Client: The target is shikimate kinase from an unclassified Bdellovibrionales bacterium: MIVFLCGFSGAGKTYLLKNLKQSTTDTNWCFFDLDEEIEKQNGVPIWQIVNESGISHFRKLETLQLKKVLKETVSNNCLVALGGGTLDLNFELIENTAEAKLVWLDISFERCFARISGDNLRPLVILGKEKLEQLYVQRCANYQKADLILSKSQIENVKKLNQLIDLLK

The starting design is a 64-residue minibinder: QKVLNLETKQDYIEMLEDPGAGFPILRWMQEELEKRGVDPEAFFKLLGKEPMKALAEFRKLMAQ

The predicted pose of the binder on its target:
């Protein structure tokens, strides 16, 4: 079984992944954060990749790393947190993966935006917010095709990996 | 190696469309401006109004 966590940046995919990893003992589960794997493979943070090589290059690295993670998960159960935009170019790759389940962390745009922006840089927050909201709406076209959609309260109630797996049944 | 490999307005918009990359880049720009005694608030107002002009000015500053 392979379980993918999707949702907009700031939805809490990495936080949930790490909490479930910490609560898991004696399991045949592997845990991957796709963005962290990209950073490990390239030796620099993602923002530096985008700064130096551009957003299109980062999207290519995203696809390559996803394929590598999929190859490594053939023999194990895996929980994989995706980047906010991973599905934009890779929805069919994930949809065509055997035994894959997609889970959307359905957090509102306003809450995602608050988490990623904070209270800093108010002029830039205002100028970028409408475009980011349009992106959120566009990305929801793929997120809403998930096998399981979790509300904020459901996410907060998932404390152990088995609770998540039971919801997928 | 280029600084801010964002050569078009579309590249700038696409950077903002990835908030996991966009906001760290904006924070990094603020830190570089502060190191050089440039008012970050004034710069970011220009960036919002005329992004390509602001990015060109930032690259010039970084080349010094």
């Amino acid at each position: 079984m392979i379980v993918f966590l999707c949702g907009f940046s700031g939805a809490g995919k990495t936080y949930l992944l790490k909490n479930l990893k910490q609560s898991t003992t004696d399991t045949n589960w592997c845990f991957f954060d796709l963005d962290e794997e990209i950073e490990k493979q390239n030796g620099v943070p993602i923002w530096q990749i985008v700064n130096e090589s551009g957003i299109s290059h980062f999207r290519k690295l995203e696809t390559l790393q996803l394929k590598k993670v999929l190859k490594e998960t053939v023999s194990n159960n895996c929980l994989v947190a995706l980047g906010g935009g991973t599905l934009d170019l890779n929805f069919e790759l994930i949809e065509n993966t055997a035994e894959a389940k997609l889970v959307w962390l359905d957090i509102s745009f306003e809450r995602c935006f608050a988490r990623i922006s904070g209270d800093n840089l108010r002029p830039l927050v205002i100028l970028g917010k409408e475009k980011l909201e349009q992106l959120y709406v566009q990305r929801c076209a793929n997120y809403q095709k998930a096998d399981l959609i979790l509300s904020k309260s459901q996410i907060e109630n998932v404390k152990k990996l088995n609770q998540l797996i039971d919801l997928l049944k | 190696q280029k600084v801010l490999n964002l050569e078009t307005k579309q590249d700038y918009i696409e950077m903002l469309e990835d908030p996991g990359a966009g906001f760290p880049i904006l924070r990094w720009m603020q830190e570089e401006l502060e190191k050089r005694g440039v008012d970050p608030e004034a710069f970011f107002k220009l960036l919002g109004k005329e992004p390509m002009k602001a990015l060109a000015e930032f690259r010039k500053l970084m080349a010094q």

How does it sit?

Consultant: All structures and binding changes here are computed, with none confirmed by measurement. The binder's second helix lays Pro24, Ile25 and Trp28 against target Trp47, while its Phe23 meets a hydrophobic patch around target Ile116. Binder Leu4 and Asn5 hydrogen-bond to target Asn51, and binder Asp18 pairs with target Arg59. Each design is compared with the best so far, the parent sequence.

Client: Does arginine in place of Gln1, with alanine in place of Trp28, favour binding or disfavour it?

Consultant: Disfavours it, by prediction. Gln1 only grazes the target, but Trp28 rests on target Trp47 and Asn51. Losing that broad ring may be the cost, though the substitutions come together and the variant has no reliable pose.

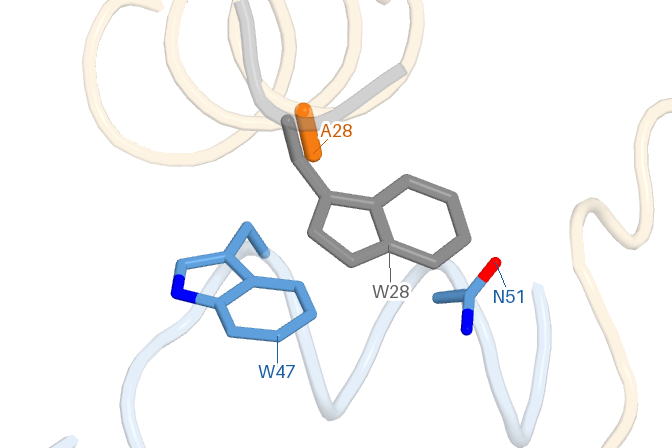
Alanine in place of Trp28 near target Trp47 and Asn51, with the old side chain gray, the new orange and target residues blue. The close-ups each come from a single predicted structure, whose polar contacts are dashed; the discussion ignores those that don't recur across predictions.

Client: Would phenylalanine in place of Leu4, with arginine in place of Phe44, bind better or worse?

Consultant: Worse, as modelled, with no clear placement. Leu4 bonds to target Asn51 through its backbone, and Phe44, in the third helix, has no steady target contact. Either substitution might disturb the binder's own packing.

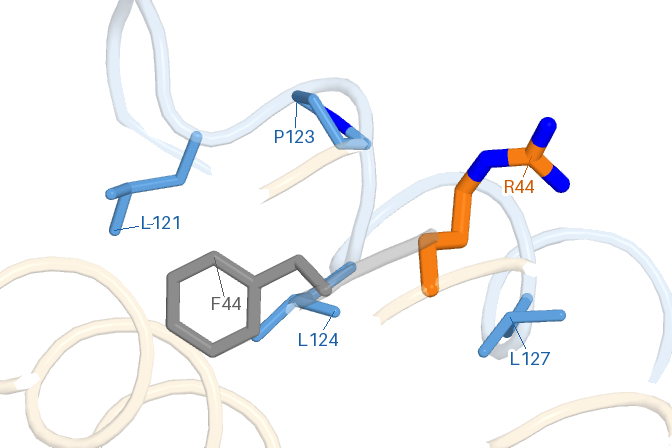
Arginine in place of Phe44, near target Leu121, Leu124 and Leu127.

Client: Is a design with arginine in place of Glu17 and tryptophan in place of Pro24 a poorer binder?

Consultant: Yes, predicted to be far poorer, and its pose is uncertain. Glu17, in the first helix, lies against target Leu135, and Pro24 against target Trp47. Reversing the charge or replacing a compact ring with a bulky one could spoil the fit.

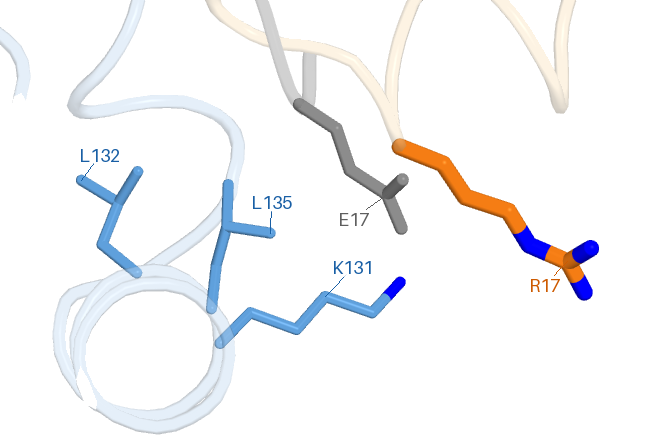
Arginine in place of Glu17, near target Lys131, Leu132 and Leu135.

Client: Does alanine in place of Ile25, with tyrosine in place of Phe44, favour binding?

Consultant: It is predicted to disfavour it. Ile25 covers target Trp47, Val50 and Asn51, which alanine is probably too short to do. Without a dependable pose, I cannot exclude an effect of the tyrosine's added hydroxyl.

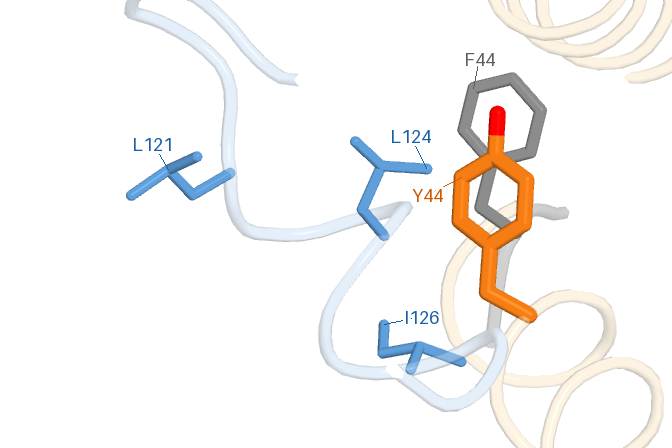
Tyrosine in place of Phe44, near target Leu121, Leu124 and Ile126.

Client: Better or worse with leucine in place of Pro24 and glutamate in place of Gly48?

Consultant: Much worse in predicted binding, with no settled pose. Leucine may fit target Trp47 less neatly than proline, while glutamate brings a charge to where the third helix brushes target Leu127. Either could be responsible.

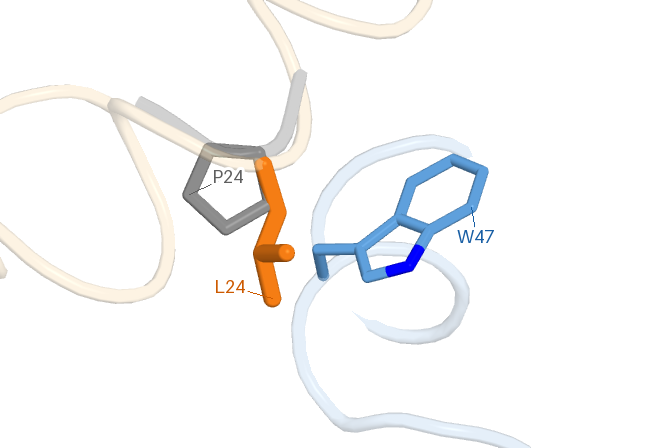
Leucine in place of Pro24 beside target Trp47, with the variant laid onto the earlier design's pose.

Client: Does arginine in place of Phe23, again with leucine in place of Pro24, make a poorer binder?

Consultant: Yes, a poorer one by prediction. Phe23 lies among target Phe113, Ile116, Ser117 and Leu132, largely oily surroundings that probably suit a charge badly. The pose is unresolved, and the leucine may share the blame.

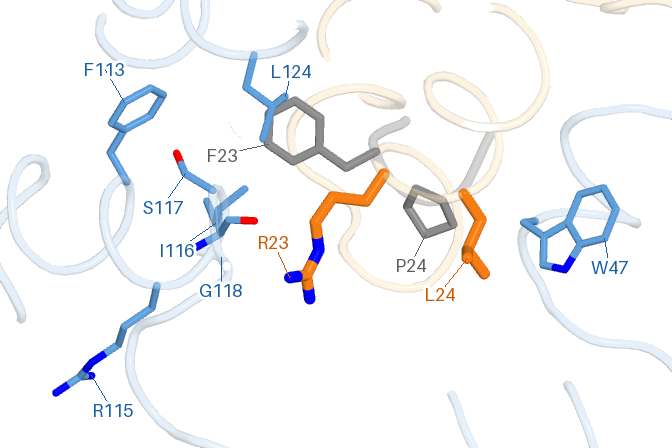
Arginine in place of Phe23 and leucine in place of Pro24, near target Trp47, Phe113 and Ile116.

Client: Does valine in place of Leu4, with aspartate in place of binder Leu47, favour binding?

Consultant: It strongly disfavours predicted binding and leaves no trustworthy pose. Leu47 has no steady target contact, so aspartate may destabilise the third helix. Branched valine might also distort the loop that bonds to target Asn51.

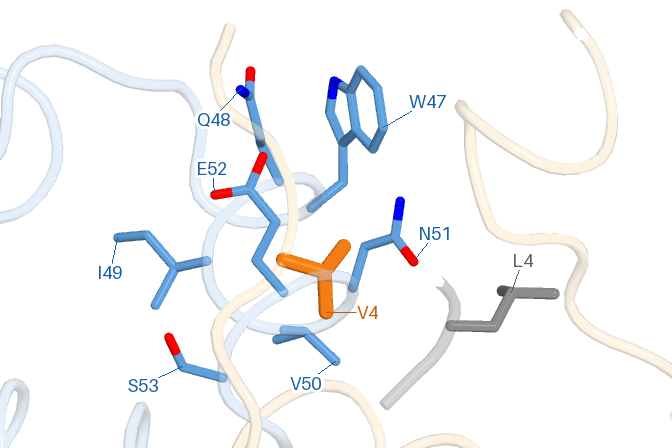
Valine in place of Leu4 near target Val50, Asn51 and Glu52, with the variant laid onto the earlier design's pose.

Client: Would phenylalanine in place of Leu6 bind better or worse?

Consultant: Neither; predicted binding is about the same. Neither side chain engages the target steadily from this loop, though binder Trp28 loses its contact with target Asn51. The starting design remains the parent sequence.

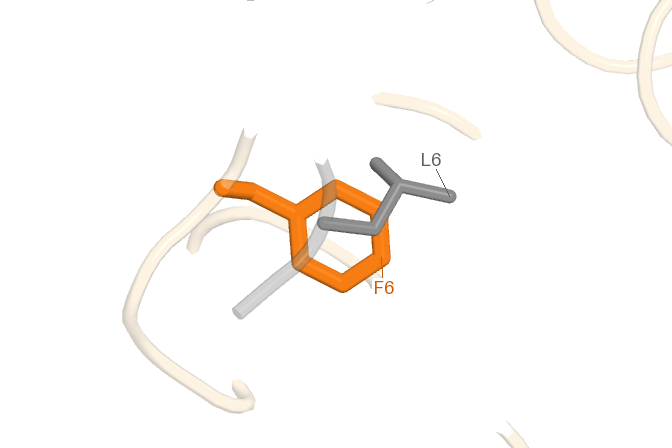
Phenylalanine in place of Leu6, with no target residue close enough to draw.

Client: Is the design with phenylalanine in place of Glu14 a poorer binder?

Consultant: Yes, as computed. Glu14 leans from the first helix onto target Ile55, with target Arg59 nearby. A rigid, uncharged ring may suit that partly charged spot less well, but the variant cannot be placed with confidence.

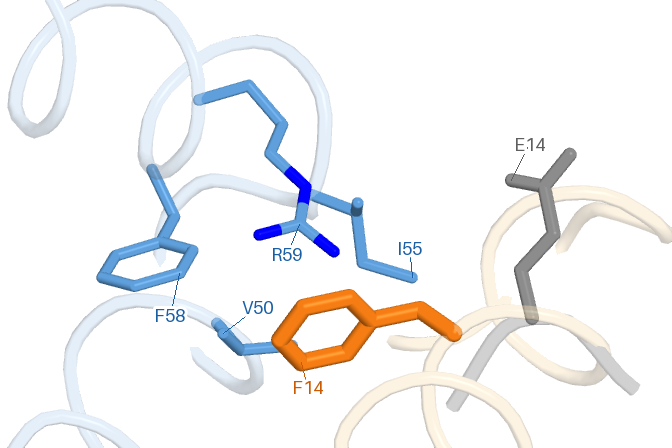
Phenylalanine in place of Glu14, near target Ile55, Phe58 and Arg59.

Client: Does arginine in place of Gln30 favour binding or disfavour it?

Consultant: Favours it greatly, by prediction, and this becomes the parent sequence. Gln30, in the second helix, skims target Leu121, and arginine makes no steady contact, but the pose shifts. Binder Ile13 reaches target Leu135, and binder Glu14 takes over from Asp18 the salt bridge to target Arg59, though it also nears the like charge of target Asp88. Some packing on target Glu52 and Ile116 is lost. The benefit therefore seems indirect.

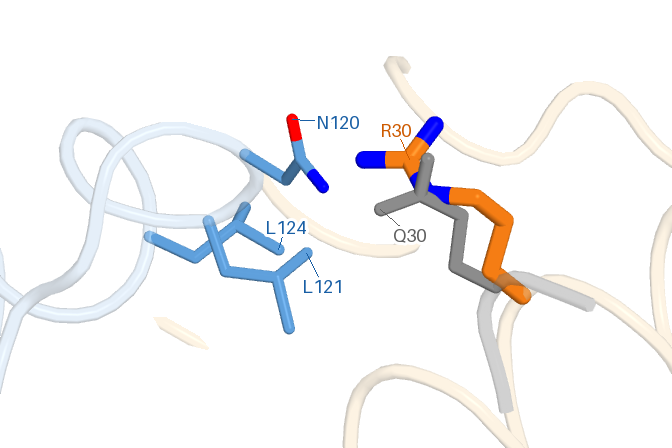
Arginine in place of Gln30, near target Asn120, Leu121 and Leu124.

Client: Would serine in place of Gln1, with tryptophan in place of Phe23, bind better or worse than that?

Consultant: Worse, the prediction says. Position 1 stays free of steady contact. Phe23 now rests on target Asn120, as does tryptophan, so the larger ring finds no new partner. The contacts do not explain the decline.

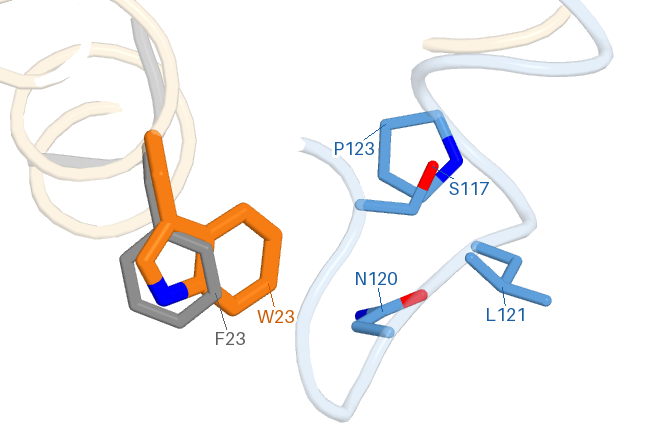
Tryptophan in place of Phe23, near target Ser117, Asn120 and Leu121.

Client: Does asparagine in place of Phe23 make a poorer binder?

Consultant: Yes, much poorer as modelled. Asparagine trades the ring's packing for a hydrogen bond to the backbone of target Ile116. Some contacts form elsewhere, but binder Met15 leaves target Val50 and binder Trp28 leaves target Trp47. A small polar group apparently cannot replace the aromatic surface.

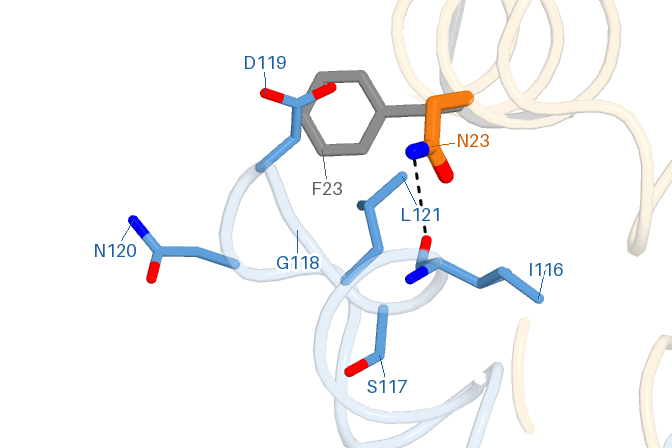
Asparagine in place of Phe23, near target Ile116, Ser117 and Asn120.

Client: Does arginine in place of Gly20, with isoleucine in place of Met29, favour binding?

Consultant: It is predicted to favour it, and both join Arg30 in the parent sequence. Loop position 20 keeps its backbone hydrogen bond with target Trp47. The new side chain lies along target Asp35, Glu39 and Ile46 and forms salt bridges with target Glu36 and Glu39. Position 29 has no steady contact before or after, so arginine reaching this acidic patch is the likelier explanation, though no design isolates it.

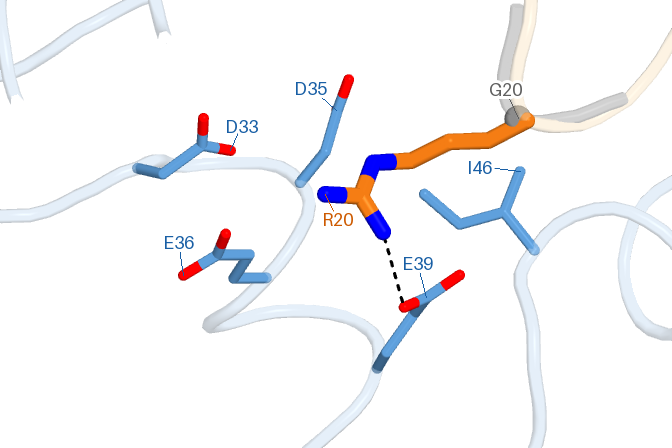
Arginine in place of Gly20, near target Asp35, Glu36, Glu39 and Ile46.

Client: Better or worse with glutamine in place of Leu16?

Consultant: Expected to bind far worse. Both side chains only brush target Ile116, Gly128 and Leu132, yet binder Glu14, Met15 and Arg20 each lose packing. Leucine may help seat the first helix in a hydrophobic setting that suits an amide poorly.

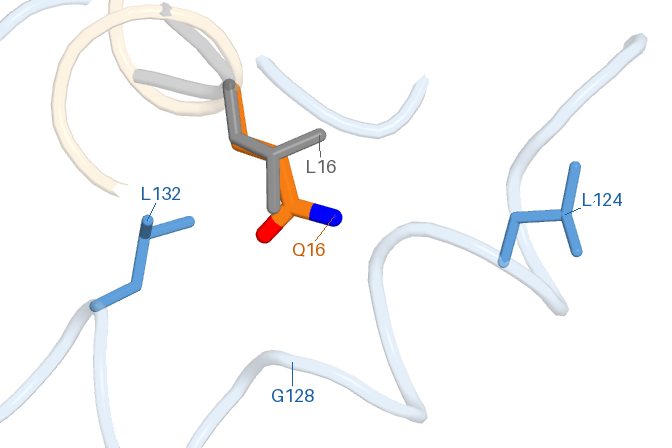
Glutamine in place of Leu16, near target Leu124, Gly128 and Leu132.

Client: Is the design with methionine in place of Lys2 a poorer binder?

Consultant: Yes, by prediction. Lysine lightly touches target Asn51 and Glu52, whereas methionine settles against target Trp47 and Gln48. The added packing does not account for the outcome; losing a positive charge near target Glu52 might.

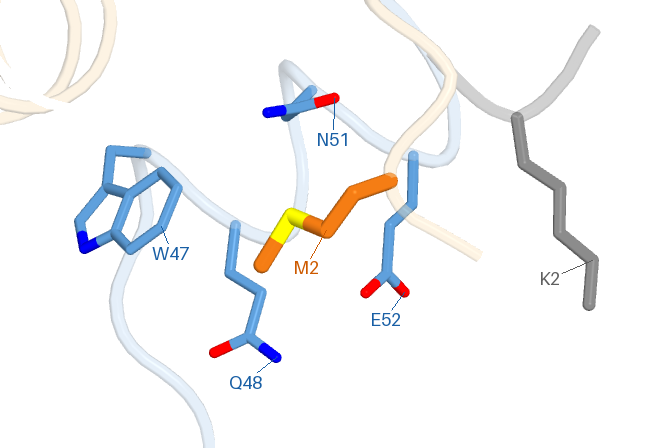
Methionine in place of Lys2 near target Trp47, Gln48 and Glu52, with the old binder laid onto the new pose.

Client: Does asparagine in place of Val3, with tyrosine in place of Arg20, favour binding?

Consultant: It heavily disfavours computed binding, and no convincing pose emerges. Val3 hardly meets target Asn51, while Arg20 pairs with target Glu36 and Glu39. Neutral tyrosine cannot make those salt bridges, a plausible cause, although asparagine may contribute.

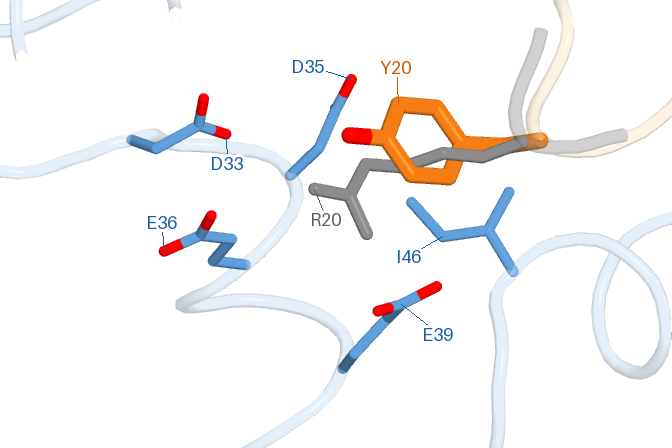
Tyrosine in place of Arg20 near target Asp35, Glu36 and Glu39, with the variant laid onto the earlier design's pose.

Client: Would aspartate in place of Glu17 bind better or worse?

Consultant: Far worse, as predicted. In the parent sequence, Glu17 nestles among target Phe8, Ser9, Leu132 and Leu135, hydrogen-bonds to Ser9 and pairs with target Arg139. Aspartate keeps the salt bridge and some bonding, but loses the bond to Ser9's backbone and the packing against Ser9 and Leu132. Since the charge is unchanged, reach seems to matter.

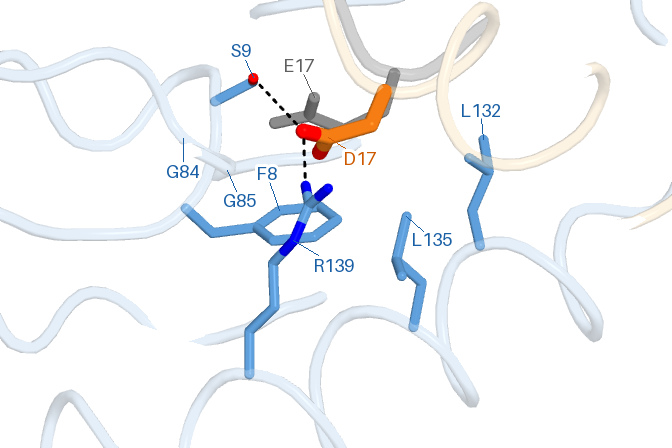
Aspartate in place of Glu17, near target Phe8, Ser9, Leu132 and Arg139.

Client: Does arginine in place of Phe23, with phenylalanine in place of Ile25, make a poorer binder?

Consultant: Yes, far poorer as modelled. Arginine gains a salt bridge to target Asp119 but abandons the ring's present partners, target Ile116, Ser117, Leu121 and Val125. Phenylalanine only skims target Trp47 and Asn51, where isoleucine sits snugly, and binder Leu4 loses its bonds to Asn51, though Val3 gains one. Both substitutions may cost close packing.

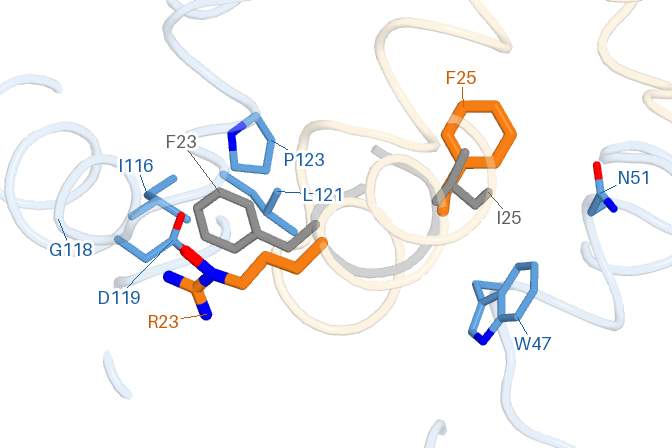
Arginine in place of Phe23 and phenylalanine in place of Ile25, near target Trp47, Asn51 and Asp119.

Client: Does phenylalanine in place of Leu26 favour binding or disfavour it?

Consultant: Disfavours it sharply, by prediction. The ring presses on target Leu121 and Leu124, which leucine now scarcely reaches. However, binder Phe23 loses target Ser117, and binder Arg20 loses packing on target Glu39 while gaining a salt bridge to target Asp33. Extra bulk on the second helix may unsettle the wider fit.

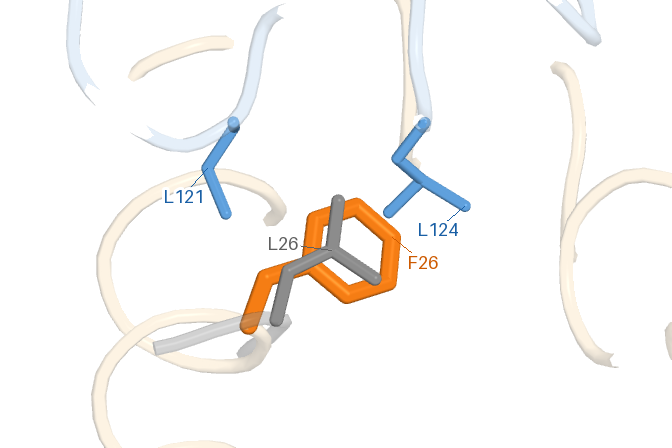
Phenylalanine in place of Leu26, near target Leu121 and Leu124.

Client: Which design is best overall?

Consultant: The one with arginine in place of Gly20, isoleucine in place of Met29 and arginine in place of Gln30. It has a confidently modelled interface and is predicted to bind far better than the start: QKVLNLETKQDYIEMLEDPRAGFPILRWIREELEKRGVDPEAFFKLLGKEPMKALAEFRKLMAQ

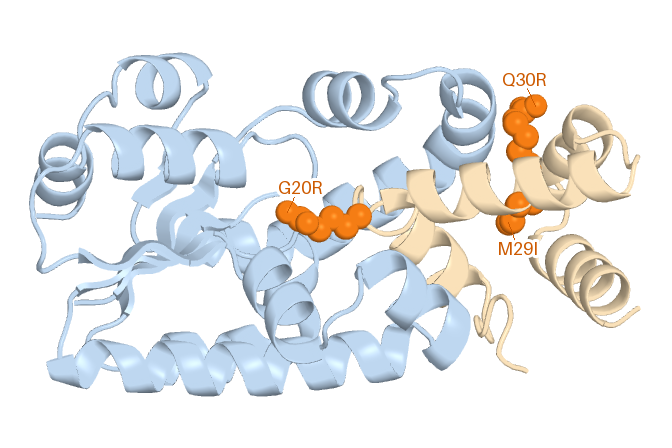
The whole final complex, with the target pale blue, the binder pale orange and side chains that differ from the start as orange spheres.

Client: What does this target want from a binder?

Consultant: The predictions favour charged side chains with enough reach: Arg20 for target Glu36 and Glu39, Glu17 for target Ser9 and Arg139, and Glu14 for target Arg59. They favour keeping compact Pro24, branched Ile25 and aromatic Trp28 around target Trp47, although those positions change only in paired substitutions. Phe23 suits the patch around target Ile116, and the backbone of Leu4 and Asn5 holds target Asn51. Leu16 and Arg30 are favoured too, despite little direct contact.

They argue against shortening Glu17, putting polar residues at binder positions 16 or 23, and adding aromatic bulk at 14 or 26. A new contact is no guarantee of better predicted binding, especially when it costs existing packing.